# Side-chain substitutions in a minibinder against a KTSC domain-containing protein

The starting design is a 78-residue minibinder that lays two helices against a KTSC domain-containing protein from Bacillota. All structures and outcomes here are computed, and none comes from a binding measurement.

Target sequence: MNIVHLEPEEFVNQAFKTSSKITSRIYIVDGKAAVMVYLCQDKNNLYYMDRAQTTKEKQYEIDHMDFYELHAQLYRKIALDQKMREHIN

Starting binder: MPDGEVVLDILRTILAIVKDIKKNPGNPGNKKTIRTFKIMLRAIHRNLKEKEVDPKVKKEILRLIKEIEKIIKEIEAQ

Here is the predicted structure of the unmutated complex.
């Protein structure tokens, strides 16, 4: 199953096409940044979009991270979660 | 036809978050979060005009959009 990053507008457009439930997850990136992602999927793809979610510890802005670095980390975390969920059932 | 329940889930999440921002406005990421939500609301509204959606679901979507926009305006007036 392919993991696909979408910008917010693209994600909304995809959600209107997709019948699957939207879920949300929070990932800690670089040990400090809390990033919320929304996820939806079709038969072949798991789509996600991200937004920064700060904590009281001021892990606040993914704007300071390189786009590639951010999405490489998110990709790995989402892929691991997907593997674990499929393995259980 | 798209299932509007999926869009309602997005809107309910946005609503909960903007209510929390209004109560606790000191989070440095709030400005970007609100900008992202505005983009999403515009895209939802555009899709409602272009696609056939069950009228009951469409009515609830529009109600939620109005409520979220009201709260965003209140936050920005602070």
């Amino acid at each position: 199953m392919n993991i696909v990053h979408l910008e917010p507008e693209e994600f909304v457009n995809q959600a209107f096409k997709t019948s699957s439930k939207i879920t949300s997850r929070i990932y800690i990136v670089d040990g400090k940044a809390a990033v919320m992602v929304y996820l939806c999927q079709d038969k072949n793809n798991l789509y996600y979009m991200d937004r920064a979610q700060t904590t009281k510890e001021k892990q606040y802005e993914i704007d300071h991270m390189d786009f590639y670095e951010l999405h490489a980390q998110l990709y790995r975390k989402i892929a691991l979660d997907q593997k674990m969920r499929e393995h259980i059932n | 036809m798209p299932d509007g329940e999926v869009v309602l889930d997005i809107l309910r999440t946005i609503l909960a978050i903007v209510k929390d921002i209004k109560k606790n406005p000191g989070n440095p990421g709030n400005k970007k979060t609100i900008r992202t939500f505005k983009i999403m609301l515009r895209a939802i509204h555009r899709n409602l005009k272009e696609k056939e959606v069950d009228p009951k679901v469409k009515k609830e979507i529009l109600r939620l959009i109005k409520e979220i926009e009201k709260i965003i305006k209140e936050i920005e007036a602070q």

Binder helix 2 runs along a target helix, with M40, A43 and I44 against target V12, and I44, N47 and L48 against target F16. Binder R46 forms a salt bridge with target E9, and N47 hydrogen-bonds to target N13. Helix 1 reaches the target's strands, placing T13 on target Y38 and I17 on target R51.

Each variant is built on the baseline, meaning the best design so far, and compared with it.

## 1. P2A/I44L

For the P2A/I44L variant, predicted affinity falls relative to the baseline. Binder P2 originally rests on target F16, and I44 on V12 and F16. The variant has no reliable docking position, so its new contacts are unknown. Alanine offers less surface than proline and leucine branches differently from isoleucine, so either could disturb the fit around F16.

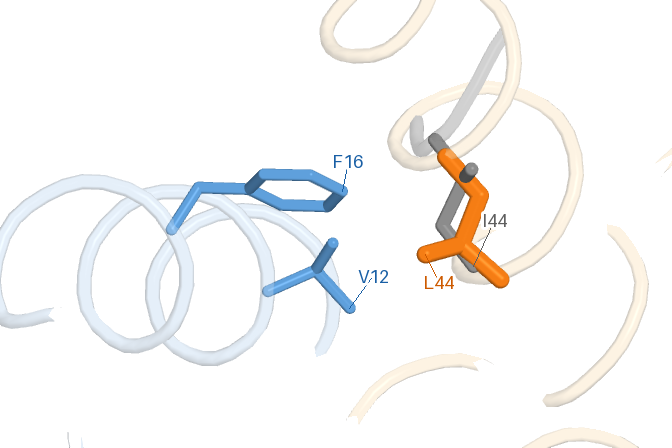
Binder I44L beside target V12 and F16, with the old side chain gray, the new one orange and target residues blue. Throughout, dashed lines are the polar contacts of just the one model drawn; the text goes by what most predictions agree on, which may be fewer bonds.

## 2. F37S/I44Y

The predicted verdict on F37S/I44Y is much weaker binding. The substitutions remove the binder ring that lies against target R51 and put a bulky ring where I44 meets target V12 and F16. No dependable binding arrangement emerges. A cavity at one site and crowding at the other are both plausible, and this variant cannot separate them.

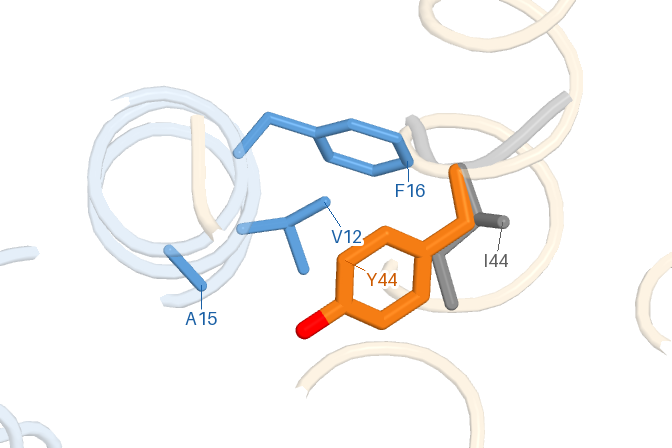
Binder I44Y with target V12, A15 and F16, the variant laid onto the earlier design's pose.

## 3. P2K/I39M

With P2K/I39M in place, the target is predicted to be engaged less well. Lysine loses the proline's contact with target F16, and methionine only grazes target P8 and E9, where I39 sat against E9. Binder I44 and L48 also come away from F16. Uncovering that aromatic ring probably contributes to the loss.

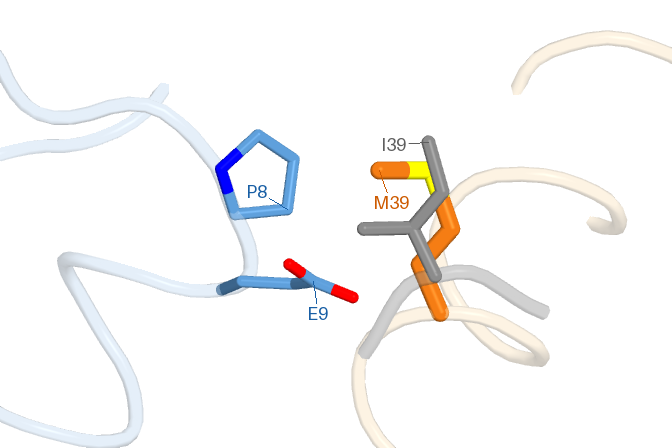
Binder I39M near target P8 and E9.

## 4. K51R

Modelling places K51R above the baseline. The binder's loop lysine only brushes target N13, F16 and K17, whereas arginine settles against F16. Its flat guanidinium group suits an aromatic surface, which may outweigh the nearby positive charge of target K17. K51R is carried forward.

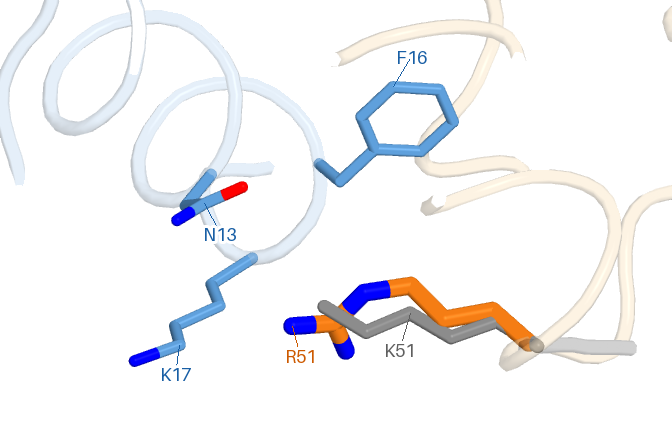
Binder K51R with target N13, F16 and K17.

## 5. V6Y/M40L

V6Y/M40L is a large predicted loss for binding. In the baseline, binder V6 fits against target A15 and I22, while M40 spans target V12, Y38 and M49. The variant cannot be placed with any certainty. Tyrosine may be too large for the valine's space, or leucine may lack the reach and flexibility of methionine.

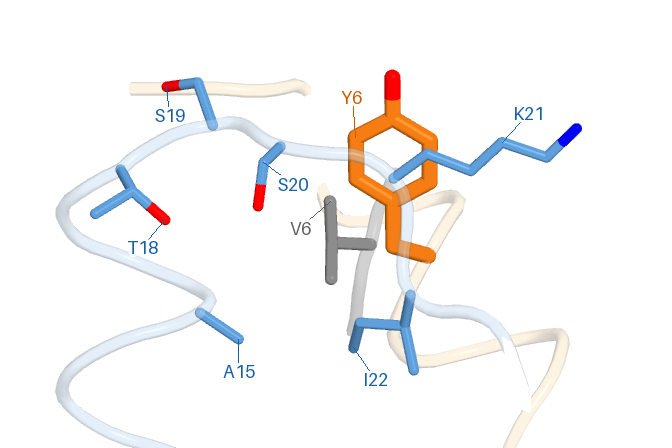
Binder V6Y beside target A15 and the stretch from T18 to I22.

## 6. N27L/K32V

Built into the baseline, N27L/K32V is predicted to loosen binding. Binder N27 lightly touches target T54 and K56, and leucine finds no lasting partner. Valine at 32 gives up the salt bridge to target D63 for a glancing contact with A52, and binder M40 leaves target Y38. The likely problem is that polar interactions go without useful hydrophobic burial in return.

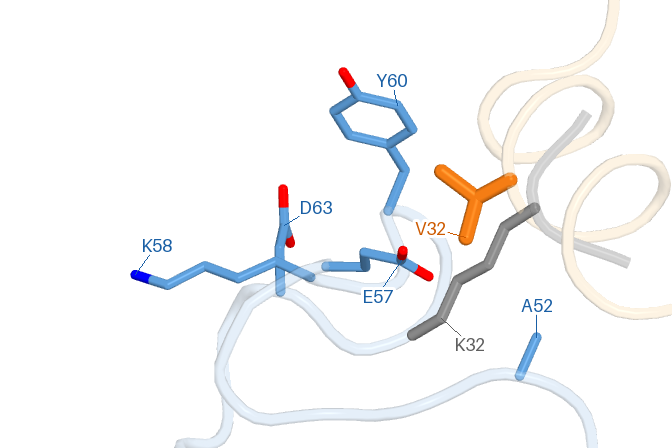
Binder K32V with target A52, E57, K58, Y60 and D63.

## 7. I44V

For I44V, predicted affinity stays about level with the baseline. Valine keeps the contact with target F16 but no longer reaches V12. A smaller hydrophobic side chain with the same beta branching seems to be enough here, perhaps because binder M40 and A43 also cover V12. The baseline keeps I44.

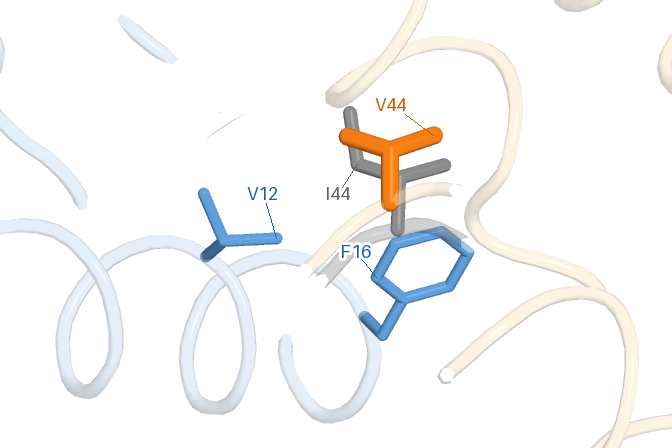
Binder I44V against target V12 and F16.

## 8. D20G/I44E

The computed verdict on D20G/I44E is sharply worse binding. Binder D20 has no regular target partner, and glycine there only skims target R51. Glutamate at 44 loses target V12 and keeps just a marginal contact with F16, and the binder docks differently. A carboxylate is a poor match for this hydrophobic patch, although glycine could also destabilize helix 1.

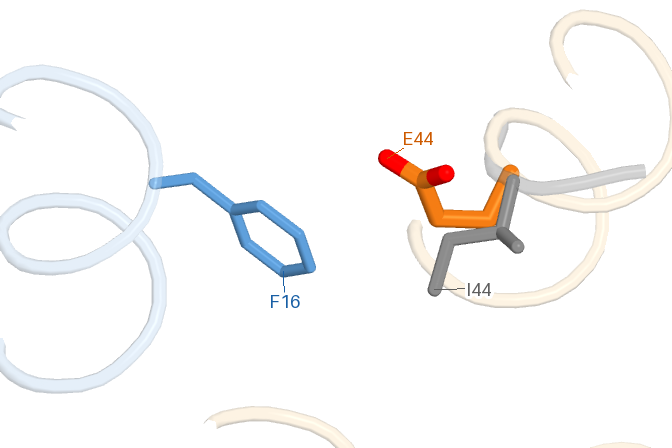
Binder I44E near target F16, with the old binder laid onto the new pose.

## 9. I17L

With I17L in place, the binder is expected to engage the target less well. Leucine keeps the isoleucine's contact with target R51 and adds one with M36, so the contacts do not explain the drop. Side-chain shape may matter here, and touching more of the target is no guarantee of a better fit.

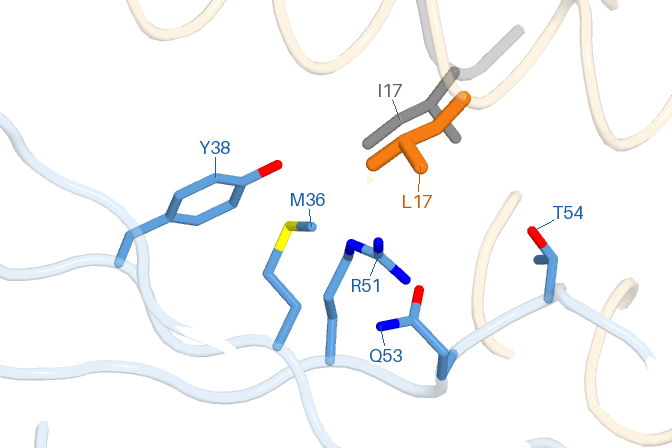
Binder I17L among target M36, Y38, R51, Q53 and T54.

## 10. P28N

The prediction puts P28N below the baseline. Binder P28 only grazes target Q59, and asparagine makes no consistent contact. The salt bridge from binder K32 to target D63 also disappears. Proline restricts the backbone, so its value may lie in shaping the loop and positioning the start of helix 2.

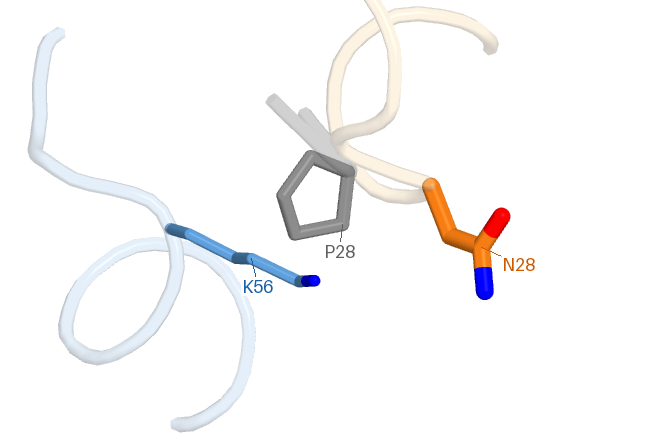
Binder P28N near target K56.

## 11. I14V/I17T

I14V/I17T is a predicted gain for binding. Position 14 stays at the fringe of target Y38, while threonine at 17 turns a packing contact with target R51 into a hydrogen bond. Elsewhere, binder D9 meets target T23 and V53 meets target F16, as V6 and I10 leave target I22.

Threonine keeps isoleucine's beta branching and adds a hydroxyl suited to arginine. That could explain why it fares differently from leucine, but I14V may share the credit. Both substitutions are carried forward.

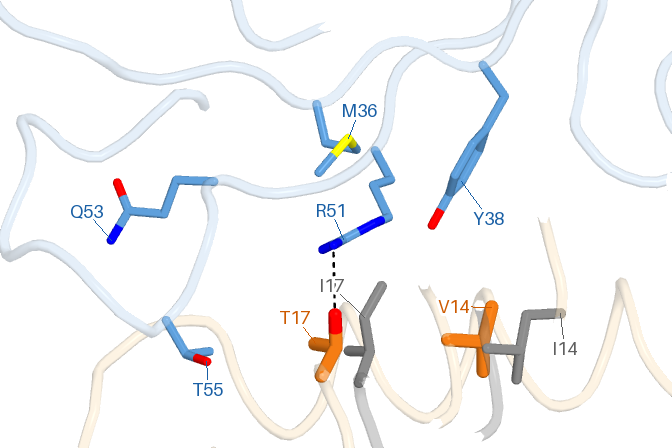
Binder I17T and I14V with target M36, Y38, R51, Q53 and T55.

## 12. M1S/E5D

Added to the baseline, M1S/E5D tightens predicted binding. Neither position holds a persistent target contact before or after. Binder N27 comes to rest on target K56, while packing is lost between binder K32 and target D63 and between binder V53 and target F16. These shifts do not clearly explain the gain. Serine and aspartate often suit the start of a helix, so the effect may be indirect. Both join the baseline.

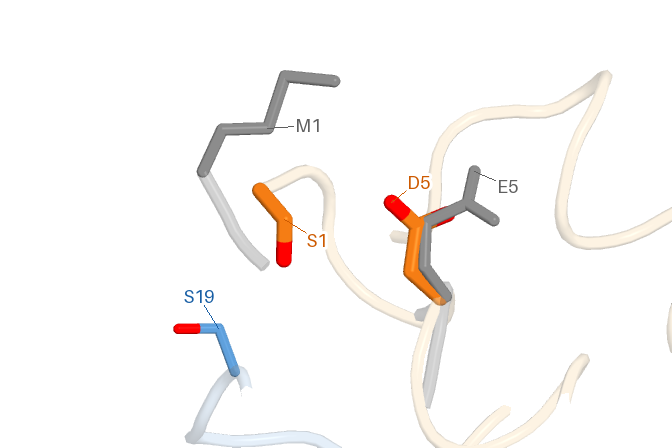
Binder M1S and E5D with target S19, the old binder laid onto the new pose.

## 13. I10W/A43I

For I10W/A43I, predicted affinity drops steeply. In the baseline, binder I10 nestles against target F11 and Y38, and A43 sits close to target E9 and V12. The variant yields no trustworthy complex. Both substitutions add bulk where the surfaces already meet, so either could hold the helices away from the target.

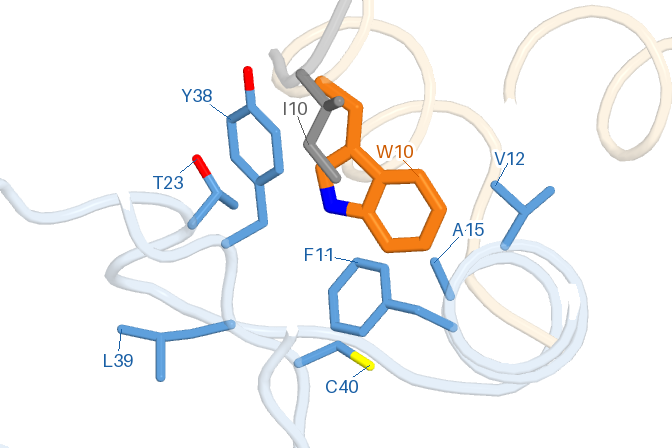
Binder I10W with target F11, V12, A15, T23, Y38, L39 and C40, the variant laid onto the earlier design's pose.

## 14. I10Y/V14I

The verdict on I10Y/V14I is much poorer predicted binding. Tyrosine keeps target Y38 but trades F11 for I22, and the restored I14 loses even the light touch on Y38. Binder V6 and D9 leave target T23, and V7 leaves target A15.

New contacts appear from binder P28 to target E61 and binder M40 to target P8, along with a salt bridge from binder D9 to target K21, but they do not make up the difference. Together with the tryptophan variant, this suggests that a large ring at 10 displaces helix 1, though neither tests it alone.

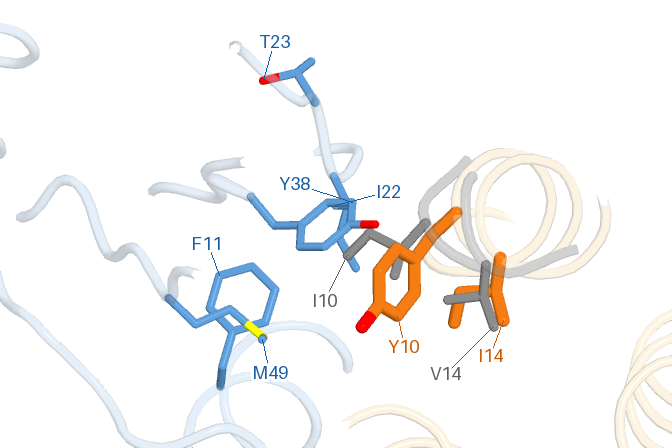
Binder I10Y and V14I with target F11, I22, T23, Y38 and M49.

## 15. V7M

With V7M in place, the target is predicted to be engaged far less well. Valine contacts both target A15 and F16, while methionine keeps only F16. Binder V6 and D9 lose target T23, I10 moves from target F11 to I22, and P28 picks up target Q59.

This single substitution reproduces several of the shifts seen with I10Y/V14I. A compact residue at 7 probably lets helix 1 sit close enough for its neighbours to reach their partners.

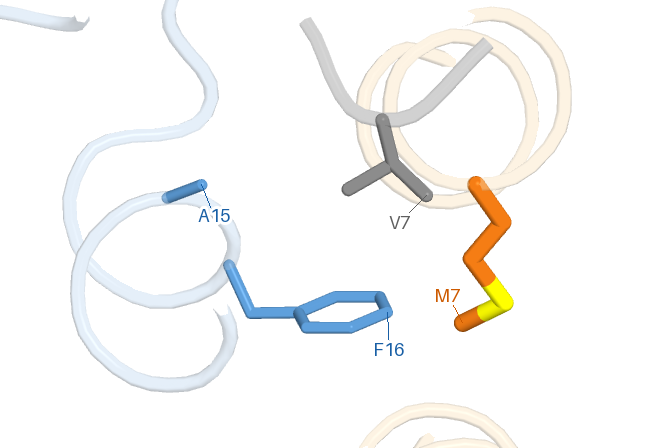
Binder V7M beside target A15 and F16.

## 16. I39V/N47M

Modelling puts I39V/N47M far below the baseline. Binder I39 normally lies against target E9, while N47 hydrogen-bonds to target N13 and rests on F16. No convincing docked structure is found for the variant. Methionine cannot replace the amide's hydrogen bonding and valine has less reach, so either substitution may be responsible.

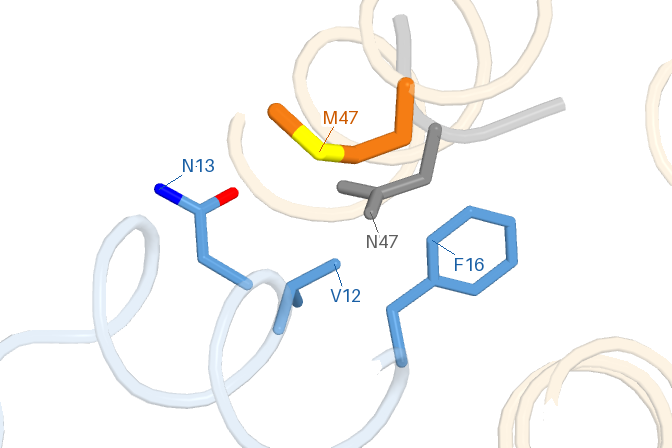
Binder N47M with target V12, N13 and F16.

## The resulting design

The best design is the one from variant 12, carrying M1S/E5D/I14V/I17T/K51R. Its predicted binding is far better than that of the starting design, and its interface is modelled with confidence.

Final binder: SPDGDVVLDILRTVLATVKDIKKNPGNPGNKKTIRTFKIMLRAIHRNLKEREVDPKVKKEILRLIKEIEKIIKEIEAQ

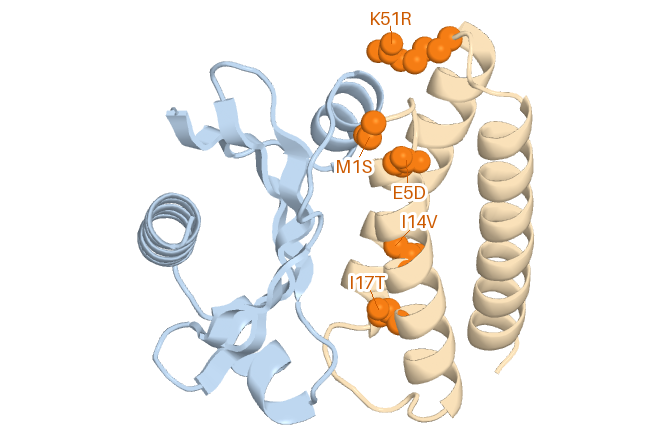
The whole final complex, with the target pale blue, the binder pale orange and side chains that differ from the start as orange spheres.

## What the predictions favor against this target

The predictions favor close coverage of the target's hydrophobic patch around F11, V12, A15 and F16. On binder helix 1, that means compact aliphatic residues: V7 against target A15 and F16, I10 against F11 and Y38, and V6 beside them at S19 and T23. On helix 2, M40 spans target V12, Y38 and M49, A43 fits close to V12, and position 44 takes isoleucine or valine. Binder L48 and an arginine at 51 complete the cover over F16.

Around that patch, the preferred design uses matched polar partners. Binder T13 hydrogen-bonds to target Y38, D9 to T23, T33 to Q59 and N47 to N13, while binder R46 pairs with target E9. Target R51 receives a hydrogen bond from binder T17 and the ring of binder F37. Proline is favored over asparagine at binder position 28, which meets target K56.

The clearest substitutions to avoid, each tested alone, are methionine at binder position 7, leucine at 17 and asparagine at 28. Evidence from paired substitutions also argues, less directly, against large rings at 6, 10 or 44, extra bulk at 43, a negative charge at 44, and removing F37, M40 or N47.